# Side-chain preferences of an antibody Fv modelled against ribosomal protein bL21

A glutamate on a β-strand lies at the centre of this site on large ribosomal subunit protein bL21 from *Thermus thermophilus*, offering a binder its charge, its aliphatic stem and its backbone. Nothing here has been assayed: all structures and effects on binding are a model's predictions.

Target sequence: MFAIVKTGGKQYRVEPGLKLRVEKLDAEPGATVELPVLLLGGEKTVVGTPVVEGASVVAEVLGHGRGKKILVSKFKAKVQYRRKKGHRQPYTELLIKEIRG

Starting Fv: VH: EVQLVQSGAEVKKPGASVKVSCKASGYTLTNSYIHWVRQAPGQGLEWIGGINTLLDTTKYRQKFQGRVTMTADTSTSTVYMELSSLRSEDTAVYYCARDTEYVTRYFVSRVLGVWGQGTLVTVSS VL: DVQVTQSPSSLSASVGDRVTITCRSSQSRKGVPPKHGLSWYLHKPGKAPQLLIYEASKRASGVPDRFSGSGSGTDFTLTISSLQPEDFATYYCMQNVFNEFTFGQGTKVEIK

This is the structural model for those sequences.
Amino acid sequence: MFAIVKTGGKQYRVEPGLKLRVEKLDAEPGATVELPVLLLGGEKTVVGTPVVEGASVVAEVLGHGRGKKILVSKFKAKVQYRRKKGHRQPYTELLIKEIRG
Amino acid sequence: EVQLVQSGAEVKKPGASVKVSCKASGYTLTNSYIHWVRQAPGQGLEWIGGINTLLDTTKYRQKFQGRVTMTADTSTSTVYMELSSLRSEDTAVYYCARDTEYVTRYFVSRVLGVWGQGTLVTVSS
Amino acid sequence: DVQVTQSPSSLSASVGDRVTITCRSSQSRKGVPPKHGLSWYLHKPGKAPQLLIYEASKRASGVPDRFSGSGSGTDFTLTISSLQPEDFATYYCMQNVFNEFTFGQGTKVEIK
């Protein structure tokens, strides 16, 4: 069984045991979070309108970090590799524990 | 808007079962979570359990596990709660209610926003 | 197990009085503040319960602004700033955790 969940304005396909990086959450490592479900997949596909009422994905916050540097358009003209300094997106790593319904 | 209309009052003897219905009006029960809450005379509100009408899954308070069964008939937009092995302590007004979800950044929060009118079940010898 | 307790169990008040009811939620999900699942209901004899406050402090649609909720941690308060004749009722707090609900014992607000 898998779920499509939404957090930070993005959607993710998840299943129990998955480690997943999402937009940074203000939650401490070890905290439990609950993500809304847009779709449940398995033997039957159940689609929310827009969410599957009463369903959620339970995850544990493993920690936080920053992603790799984002390269901005650097092509030429040249140099126009825009001089944006290395920007690294903050993220939260989640361990997907359970799909509830 | 959404209305929940429950079946009428029932009088039962100890040991019997009762089945209370809750019909949605003004929309279809295709993606709803319906809960049952009771109030015995002189007592507070007590959550019994709920049914997810889309997933056809149930969750019951442990106190009622083994005595309560909740079912849904989506073709008639009706949910049922059956309570068996009735005792005098089961005399109460039984309410159905639809949950409303508020999605927060960290979790889903649920409240009971729409309620049925209540069904009095009296268990007496 | 979530335990929800209210205080007082009853009170007497007059129209125009400020009324304060407290609620304590003894348990919540680890790392999740109880306020996110804390709601308040009004219940009159012969009527269905009515949602007043959700997420500890947010008024439900159509609820007069004399009703307010506050609190953090495990301790929460419902305040009625100026009691009206239609406000004599029993009030319940409720803690939601996942698909489960736990009501407090109720606080009956009676005419003095």
């Amino acid at each position: 069984m898998f779920a499509i969940v939404k957090t930070g304005g993005k959607q993710y396909r998840v299943e129990p045991g998955l480690k997943l990086r999402v937009e940074k959450l203000d939650a401490e490592p070890g905290a439990t979070v609950e993500l809304p479900v847009l779709l449940l997949g398995g033997e039957k596909t159940v689609v929310g309108t827009p969410v599957v009422e009463g369903a959620s994905v339970v995850a544990e916050v493993l920690g936080h970090g920053r992603g790799k540097k984002i390269l901005v358009s650097k092509f030429k003209a040249k140099v126009q590799y825009r001089r944006k300094k290395g920007h690294r997106q903050p993220y939260t790593e989640l361990l997907i524990k359970e799909i509830r319904g | 808007e959404v209305q929940l209309v429950q079946s009428g009052a029932e009088v039962k003897k100890p040991g019997a079962s009762v089945k209370v219905s809750c019909k949605a009006s003004g929309y279809t029960l295709t993606n709803s979570y319906i809960h049952w809450v009771r109030q015995a005379p002189g007592q507070g509100l007590e959550w019994i359990g709920g049914i997810n009408t889309l997933l056809d899954t149930t969750k019951y308070r442990q106190k009622f596990q083994g005595r309560v069964t909740m079912t849904a008939d989506t073709s008639t937009s009706t949910v049922y709660m059956e309570l068996s092995s009735l005792r005098s302590e089961d005399t109460a007004v039984y309410y159905c209610a639809r949950d409303t979800e508020y999605v927060t950044r960290y979790f889903v929060s649920r409240v009971l926003g729409v309620w049925g009118q209540g069904t009095l079940v009296t268990v007496s010898s | 197990d979530v335990q929800v307790t209210q205080s007082p169990s009853s009170l007497s008040a007059s129209v125009g009085d400020r009324v304060t009811i407290t609620c304590r939620s003894s348990q919540s999900r680890k790392g999740v503040p109880p306020k996110h699942g804390l709601s308040w209901y009004l219940h009159k004899p012969g009527k269905a319960p009515q949602l007043l406050i959700y997420e500890a402090s947010k008024r439900a649609s159509g609820v007069p602004d004399r009703f307010s909720g506050s609190g953090s941690g495990t301790d929460f308060t419902l305040t009625i700033s100026s009691l009206q004749p239609e406000d004599f009722a029993t009030y319940y707090c409720m803690q939601n955790v996942f698909n489960e609900f736990t009501f407090g014992q109720g606080t009956k607000v009676e005419i003095k």

Numbering is sequential along each chain. Antibody residues are labelled heavy or light, and all others belong to the target.

Initially, that glutamate, Glu34, forms salt bridges with heavy Arg110 and light Arg29, and backbone hydrogen bonds with heavy Tyr106 and heavy Phe107. The heavy-chain CDRs also surround a target loop carrying Glu53 and Gly54. Each variant is compared with the baseline, the best design so far.

## Variant 1

Heavy Val108→Ala is predicted to be tolerated, leaving the baseline in place. This CDR-H3 valine rests against Glu34 and Pro36. Alanine offers less nonpolar surface, but the model cannot place the variant reliably enough to explain the tolerance.

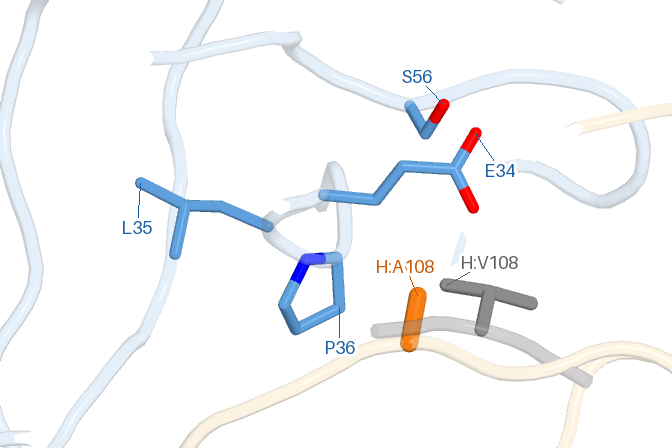
Heavy Val108→Ala near Glu34 and Pro36, with the old side chain gray, the new orange and target residues blue. Only one of the repeated predictions is pictured each time, with dashes for its possible hydrogen bonds; the text goes by what most predictions agree on, which may be fewer bonds.

## Variant 2

Heavy Ser32→His + heavy Glu101→His + heavy Val108→Lys is predicted to weaken binding. Originally, the CDR-H1 serine grazes Glu53, the CDR-H3 glutamate hydrogen-bonds to the Gly54 backbone, and the valine covers Pro36. The new geometry is uncertain, though lysine may suit that nonpolar ring poorly.

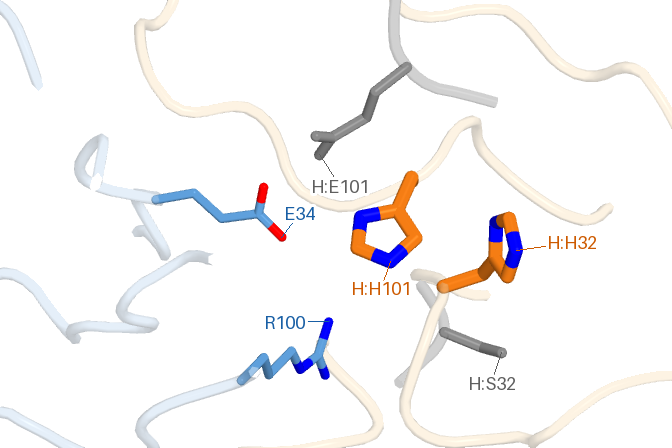
Heavy Glu101→His + heavy Ser32→His with Glu34 and Arg100, the old binder overlaid on the new pose.

## Variant 3

With heavy Tyr106→Lys + light Arg29→Tyr + light Phe98→Asn, predicted binding is reduced. The swaps remove a ring lying against Leu25 and Asp26, a charged partner of Glu34, and a CDR-L3 ring spanning Glu34, Val58 and Arg100. No dependable structure emerges, and any of these losses could matter.

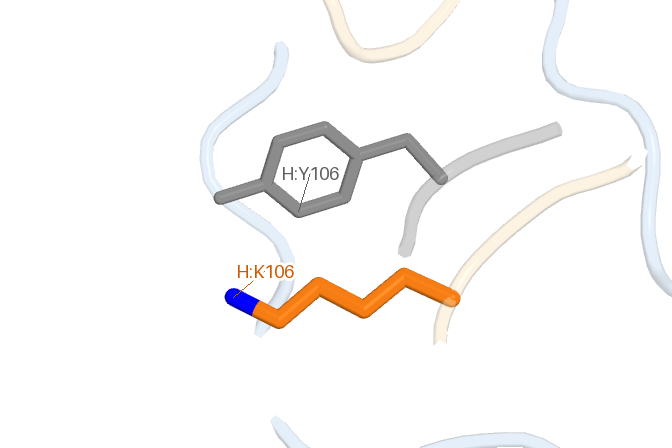
Heavy Tyr106→Lys, the old binder overlaid on the new pose, with no target residue close enough to draw.

## Variant 4

Heavy Asn31→Tyr + heavy Leu54→Met + heavy Val108→Arg is predicted to be damaging. The original asparagine hydrogen-bonds to the backbone of Val51 and Glu53, and the leucine touches Val46. The new contacts are unresolved; losing the amide or placing charge near Pro36 might be responsible.

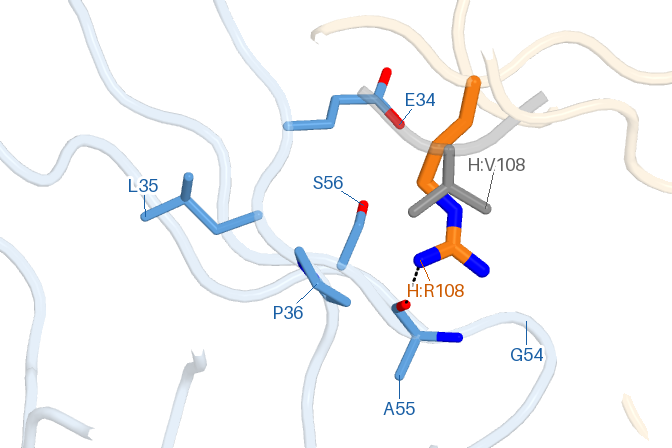
Heavy Val108→Arg near Glu34, Pro36 and Ser56.

## Variant 5

Heavy Tyr106→Phe is less likely to bind, by the model. The tyrosine hydrogen-bonds to the Asp26 backbone, and phenylalanine lacks only its hydroxyl. That group therefore appears useful, although the variant's placement is uncertain.

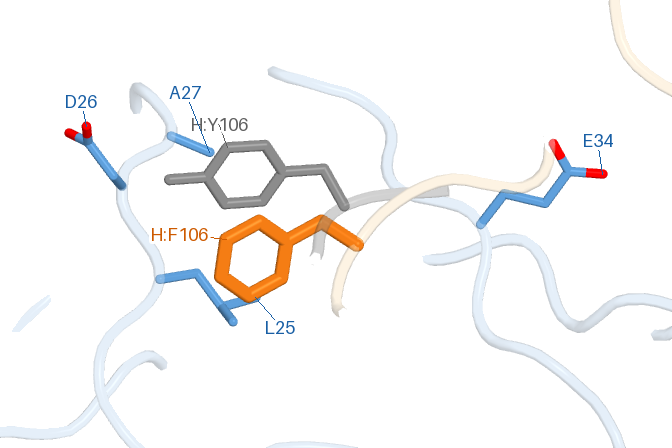
Heavy Tyr106→Phe near Leu25, Asp26 and Ala27.

## Variant 6

Heavy Thr53→Leu + light Gly31→Asn + light Phe101→Ile leaves predicted binding essentially unchanged and is not kept. The first and last positions make no persistent target contact before or after. In CDR-L1, glycine brushes Ala31, while asparagine also brushes Thr32. The antibody shifts, trading hydrogen bonds at heavy Asn31 for new ones at heavy Asn52.

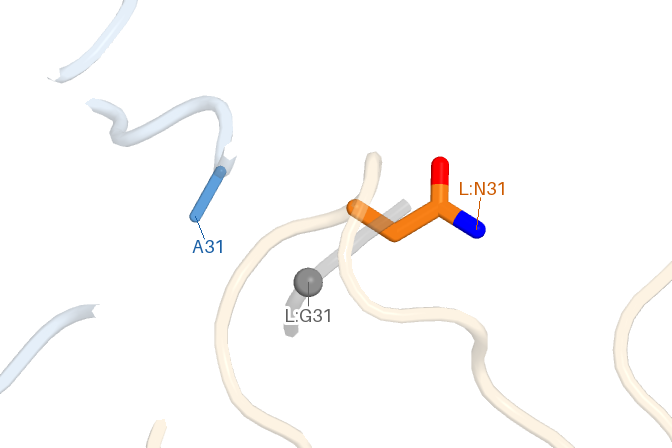
Light Gly31→Asn beside Ala31.

## Variant 7

Heavy Tyr33→His + light Gly31→Tyr + light Phe98→Gln is predicted to weaken binding. The swaps shrink a ring resting on Gly54, add bulk near Ala31 and remove the aromatic cover of Val58. Without a trustworthy structure or separate swaps, the cause remains open.

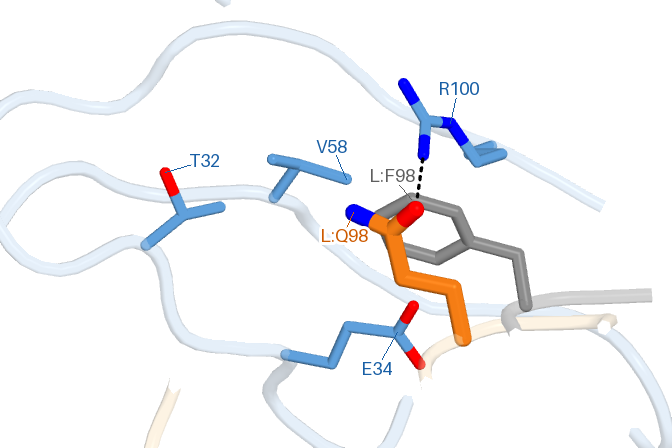
Light Phe98→Gln near Glu34, Val58 and Arg100.

## Variant 8

Heavy Asp99→Gln + heavy Phe107→Tyr + heavy Val108→Leu is predicted to strengthen binding greatly and becomes the baseline. Glutamine removes a negative charge near Glu53, plausibly easing repulsion. Where phenylalanine paired with the Glu34 backbone, tyrosine lies against Leu25 and Val33 and hydrogen-bonds to Asp26. Leucine retains the Pro36 contact, while heavy Asn31 loses its bonds to Val51 and Glu53. No single CDR-H3 swap can be credited.

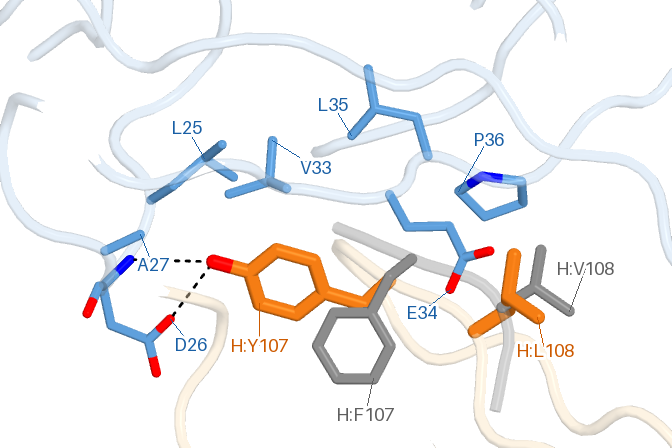
Heavy Phe107→Tyr + heavy Val108→Leu near Asp26, Val33 and Pro36, the old binder overlaid on the new pose.

## Variant 9

Heavy Leu54→Asn + heavy Glu101→Ser + light Phe98→Tyr is predicted to be tolerated, without displacing the baseline. Asparagine loosens the Val46 contact, and serine hydrogen-bonds to Glu53 instead of Gly54. Tyrosine keeps a ring against Glu34 and Arg100 but loses Val58. Gains and losses may cancel.

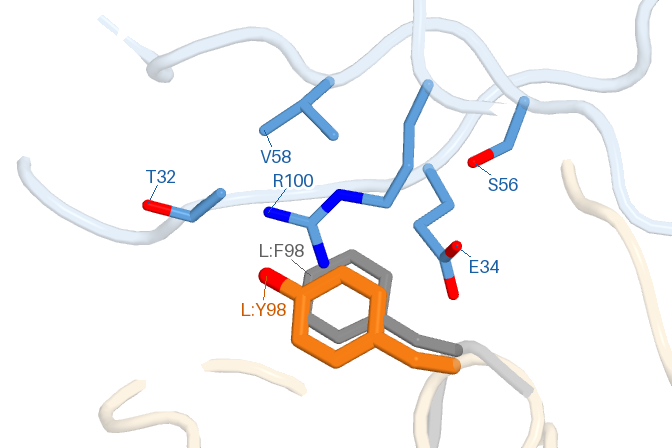
Light Phe98→Tyr near Glu34, Val58 and Arg100.

## Variant 10

After light Lys30→Val + light Val32→Asn + light Phe98→Lys, predicted binding is reduced. CDR-L1 gives up a hydrogen bond to the Pro29 backbone and close contact with Gly30 and Val33. The new lysine sets a positive charge beside Arg100, probably a poor substitute for an aromatic face.

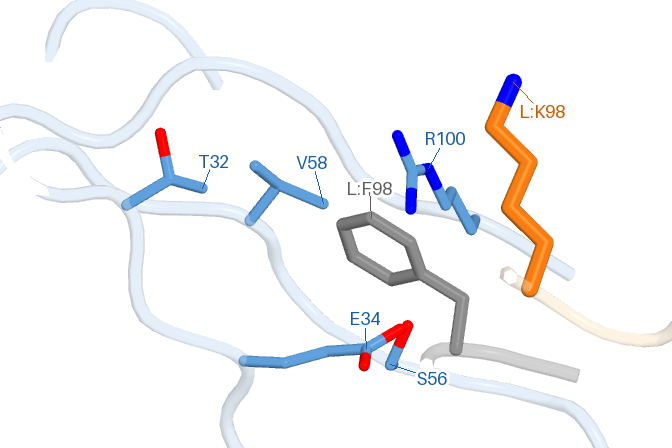
Light Phe98→Lys near Glu34, Val58 and Arg100.

## Variant 11

Heavy Val103→Ile makes little difference to predicted binding, so the baseline stands. Both side chains touch Pro36 and Val51, suggesting that this nonpolar patch accommodates the extra carbon without rewarding it.

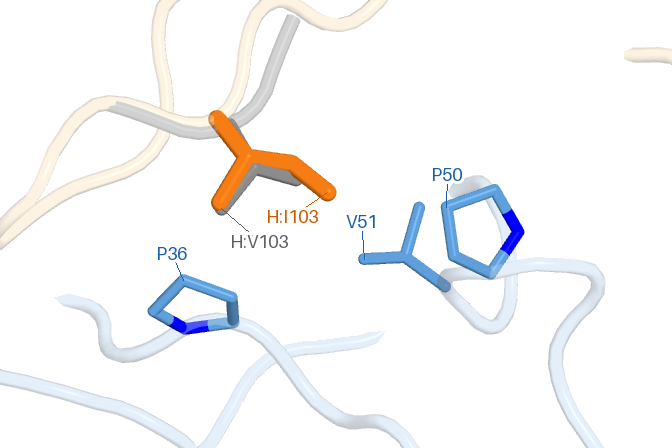
Heavy Val103→Ile near Pro36, Pro50 and Val51.

## Variant 12

Heavy Val103→Ile + heavy Arg105→Pro + light Phe101→Tyr is predicted to be neutral and is not retained. Proline exchanges arginine's Glu23 salt bridge and Gly8 contacts for a backbone hydrogen bond to Thr7, so the bridge seems dispensable. Isoleucine keeps Pro36 but loses Val51, and the light-chain position still lacks steady contact.

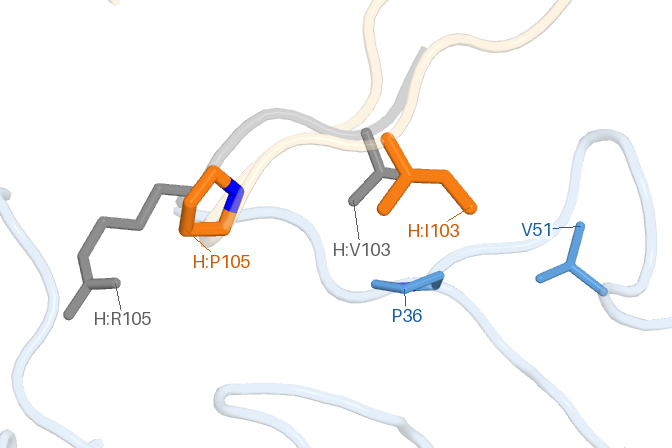
Heavy Arg105→Pro + heavy Val103→Ile with Pro36 and Val51, the old binder overlaid on the new pose.

## Variant 13

Heavy Val103→Ile + heavy Thr104→Gly + light Gly31→Asn is predicted to be advantageous, and all three swaps enter the baseline. Replacing a glancing contact, light Asn31 nestles against Gly30 and Ala31 and hydrogen-bonds to the backbone of Gly30 and Thr32. Isoleucine stays on Pro36, and heavy Tyr106 gains contact with Asp26, Ala27 and Val33.

The isoleucine and asparagine both appear in earlier neutral variants, so context probably matters. Heavy Gly104, which like the threonine has no steady target contact, may let CDR-H3 settle differently.

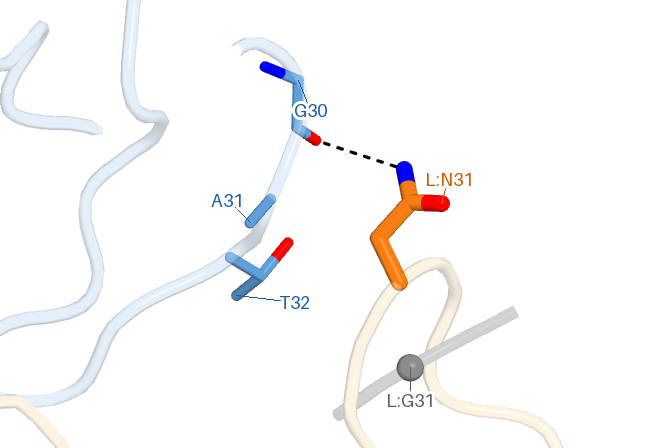
Light Gly31→Asn near Gly30, Ala31 and Thr32, the old binder overlaid on the new pose.

## Variant 14

Heavy Asn52→Phe + heavy Glu101→Tyr + light Phe98→Gln is less likely to bind, by the model. The new heavy-chain rings lean on the Glu53 loop but forfeit hydrogen bonds to the Glu53 and Gly54 backbone, and the antibody shifts. Glutamine bonds to Glu34 and Arg100 yet leaves Val58. The new contacts apparently fail to repay these losses.

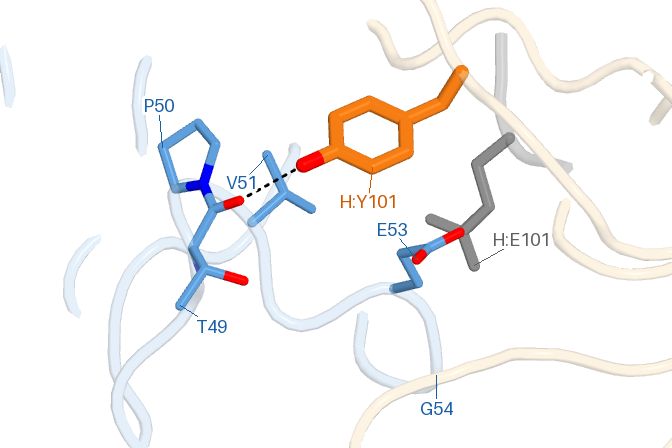
Heavy Glu101→Tyr near Thr49, Val51 and Glu53.

## Variant 15

With heavy Gln99→Asn + heavy Ile103→Val + heavy Tyr107→Phe, predicted binding is about the same, and the baseline holds. Either amide skims Glu53 and Gly54, valine regains Val51, and phenylalanine rests on Leu25 and Val33 instead of pairing with the Glu34 backbone. The hydroxyl of heavy Tyr107 thus seems optional here.

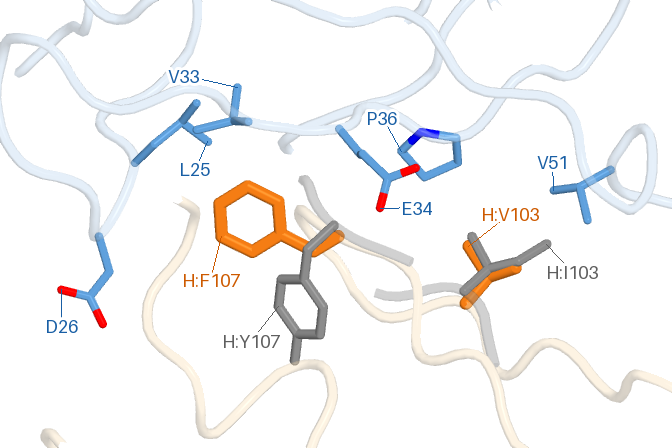
Heavy Tyr107→Phe + heavy Ile103→Val near Leu25, Val33 and Pro36, the old binder overlaid on the new pose.

## Variant 16

Heavy Arg105→Pro, now alone, slightly improves predicted binding and is carried forward. Arginine's hydrogen bond to the Lys24 backbone gives way to a faint contact with Leu25. The contacts do not explain the gain; proline may restrict the loop to a suitable shape.

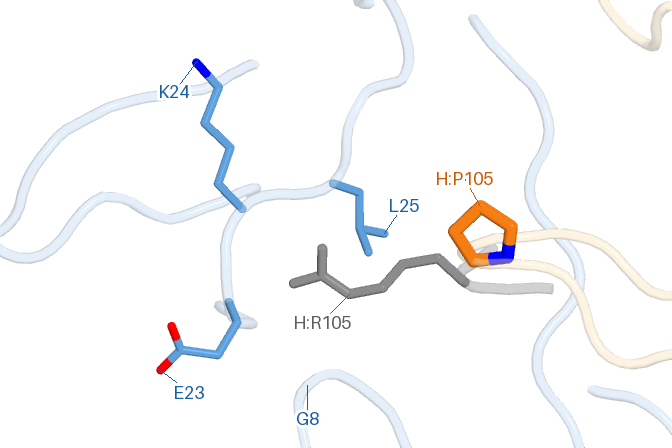
Heavy Arg105→Pro near Glu23, Lys24 and Leu25.

## Variant 17

Heavy Leu108→Arg is predicted to be severely damaging. Leucine fits against Glu34, Pro36 and Ser56. Arginine keeps Glu34 and hydrogen-bonds to the Ala55 backbone, but loses the other two. This isolated swap suggests that the spot suits a nonpolar group despite the neighbouring acid, consistent with variants 2 and 4.

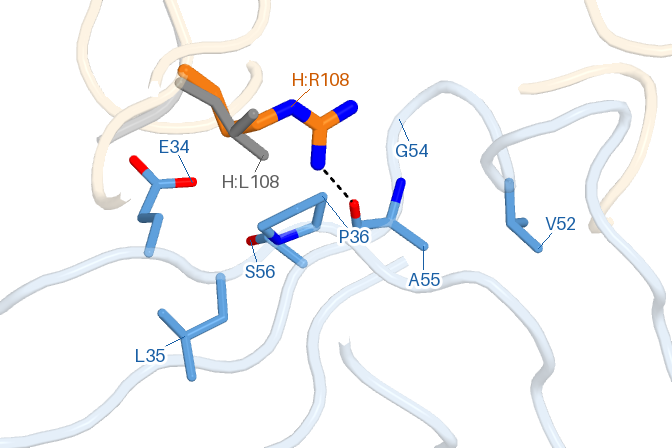
Heavy Leu108→Arg near Glu34, Pro36, Ala55 and Ser56.

## Variant 18

Heavy Leu108→Met + light Asn31→Ser + light Phe98→Gly is predicted to weaken binding. Methionine preserves leucine's contacts, whereas serine loses the bonds to Gly30 and Thr32, and glycine leaves Glu34 and Val58, scarcely reaching Arg100. The light-chain swaps are therefore the likelier cause.

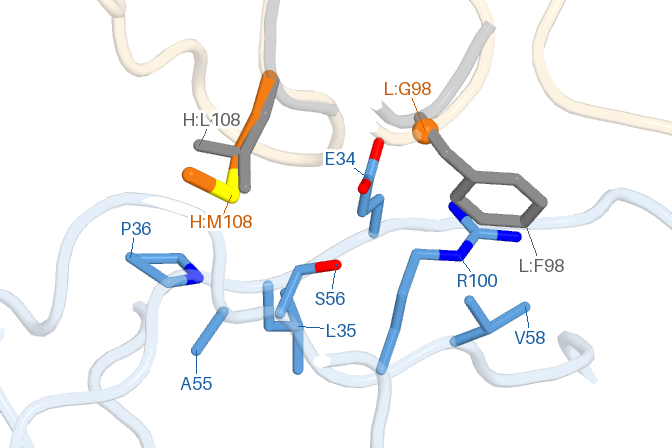
Heavy Leu108→Met + light Phe98→Gly near Glu34, Pro36, Val58 and Arg100.

## The final design and the site's preferences

Variant 16 is the best design, with predicted binding greatly improved over the start. It carries heavy Asp99→Gln + heavy Val103→Ile + heavy Thr104→Gly + heavy Arg105→Pro + heavy Phe107→Tyr + heavy Val108→Leu + light Gly31→Asn.

Final Fv: VH: EVQLVQSGAEVKKPGASVKVSCKASGYTLTNSYIHWVRQAPGQGLEWIGGINTLLDTTKYRQKFQGRVTMTADTSTSTVYMELSSLRSEDTAVYYCARQTEYIGPYYLSRVLGVWGQGTLVTVSS VL: DVQVTQSPSSLSASVGDRVTITCRSSQSRKNVPPKHGLSWYLHKPGKAPQLLIYEASKRASGVPDRFSGSGSGTDFTLTISSLQPEDFATYYCMQNVFNEFTFGQGTKVEIK

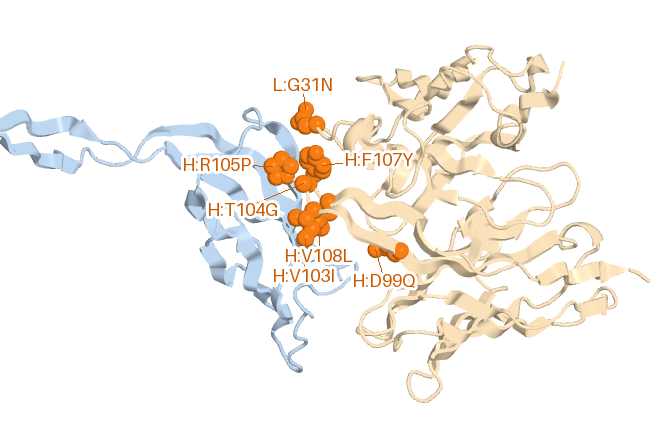
The final complex, with the target pale blue, the binder pale orange and side chains that differ from the start as orange spheres.

The predictions favor a CDR-H3 that pairs with the Glu34 backbone while heavy Arg110 meets the charge. Single swaps give the clearest guidance: tyrosine at heavy 106 near Asp26, a nonpolar residue such as leucine at heavy 108 against Pro36, and, marginally, proline at heavy 105. Heavy 103 accepts valine or isoleucine.

Combined swaps point less directly to an aromatic ring at light 98, a neutral amide at heavy 99 near Glu53, and asparagine at light 31 alongside glycine at heavy 104. They also support keeping heavy Asn31 and heavy Asn52, which hydrogen-bond to the backbone of the Glu53 loop. The predictions disfavor large rings in place of those two asparagines, a polar, charged or absent side chain in place of the light 98 ring, and above all a positive charge at heavy 108.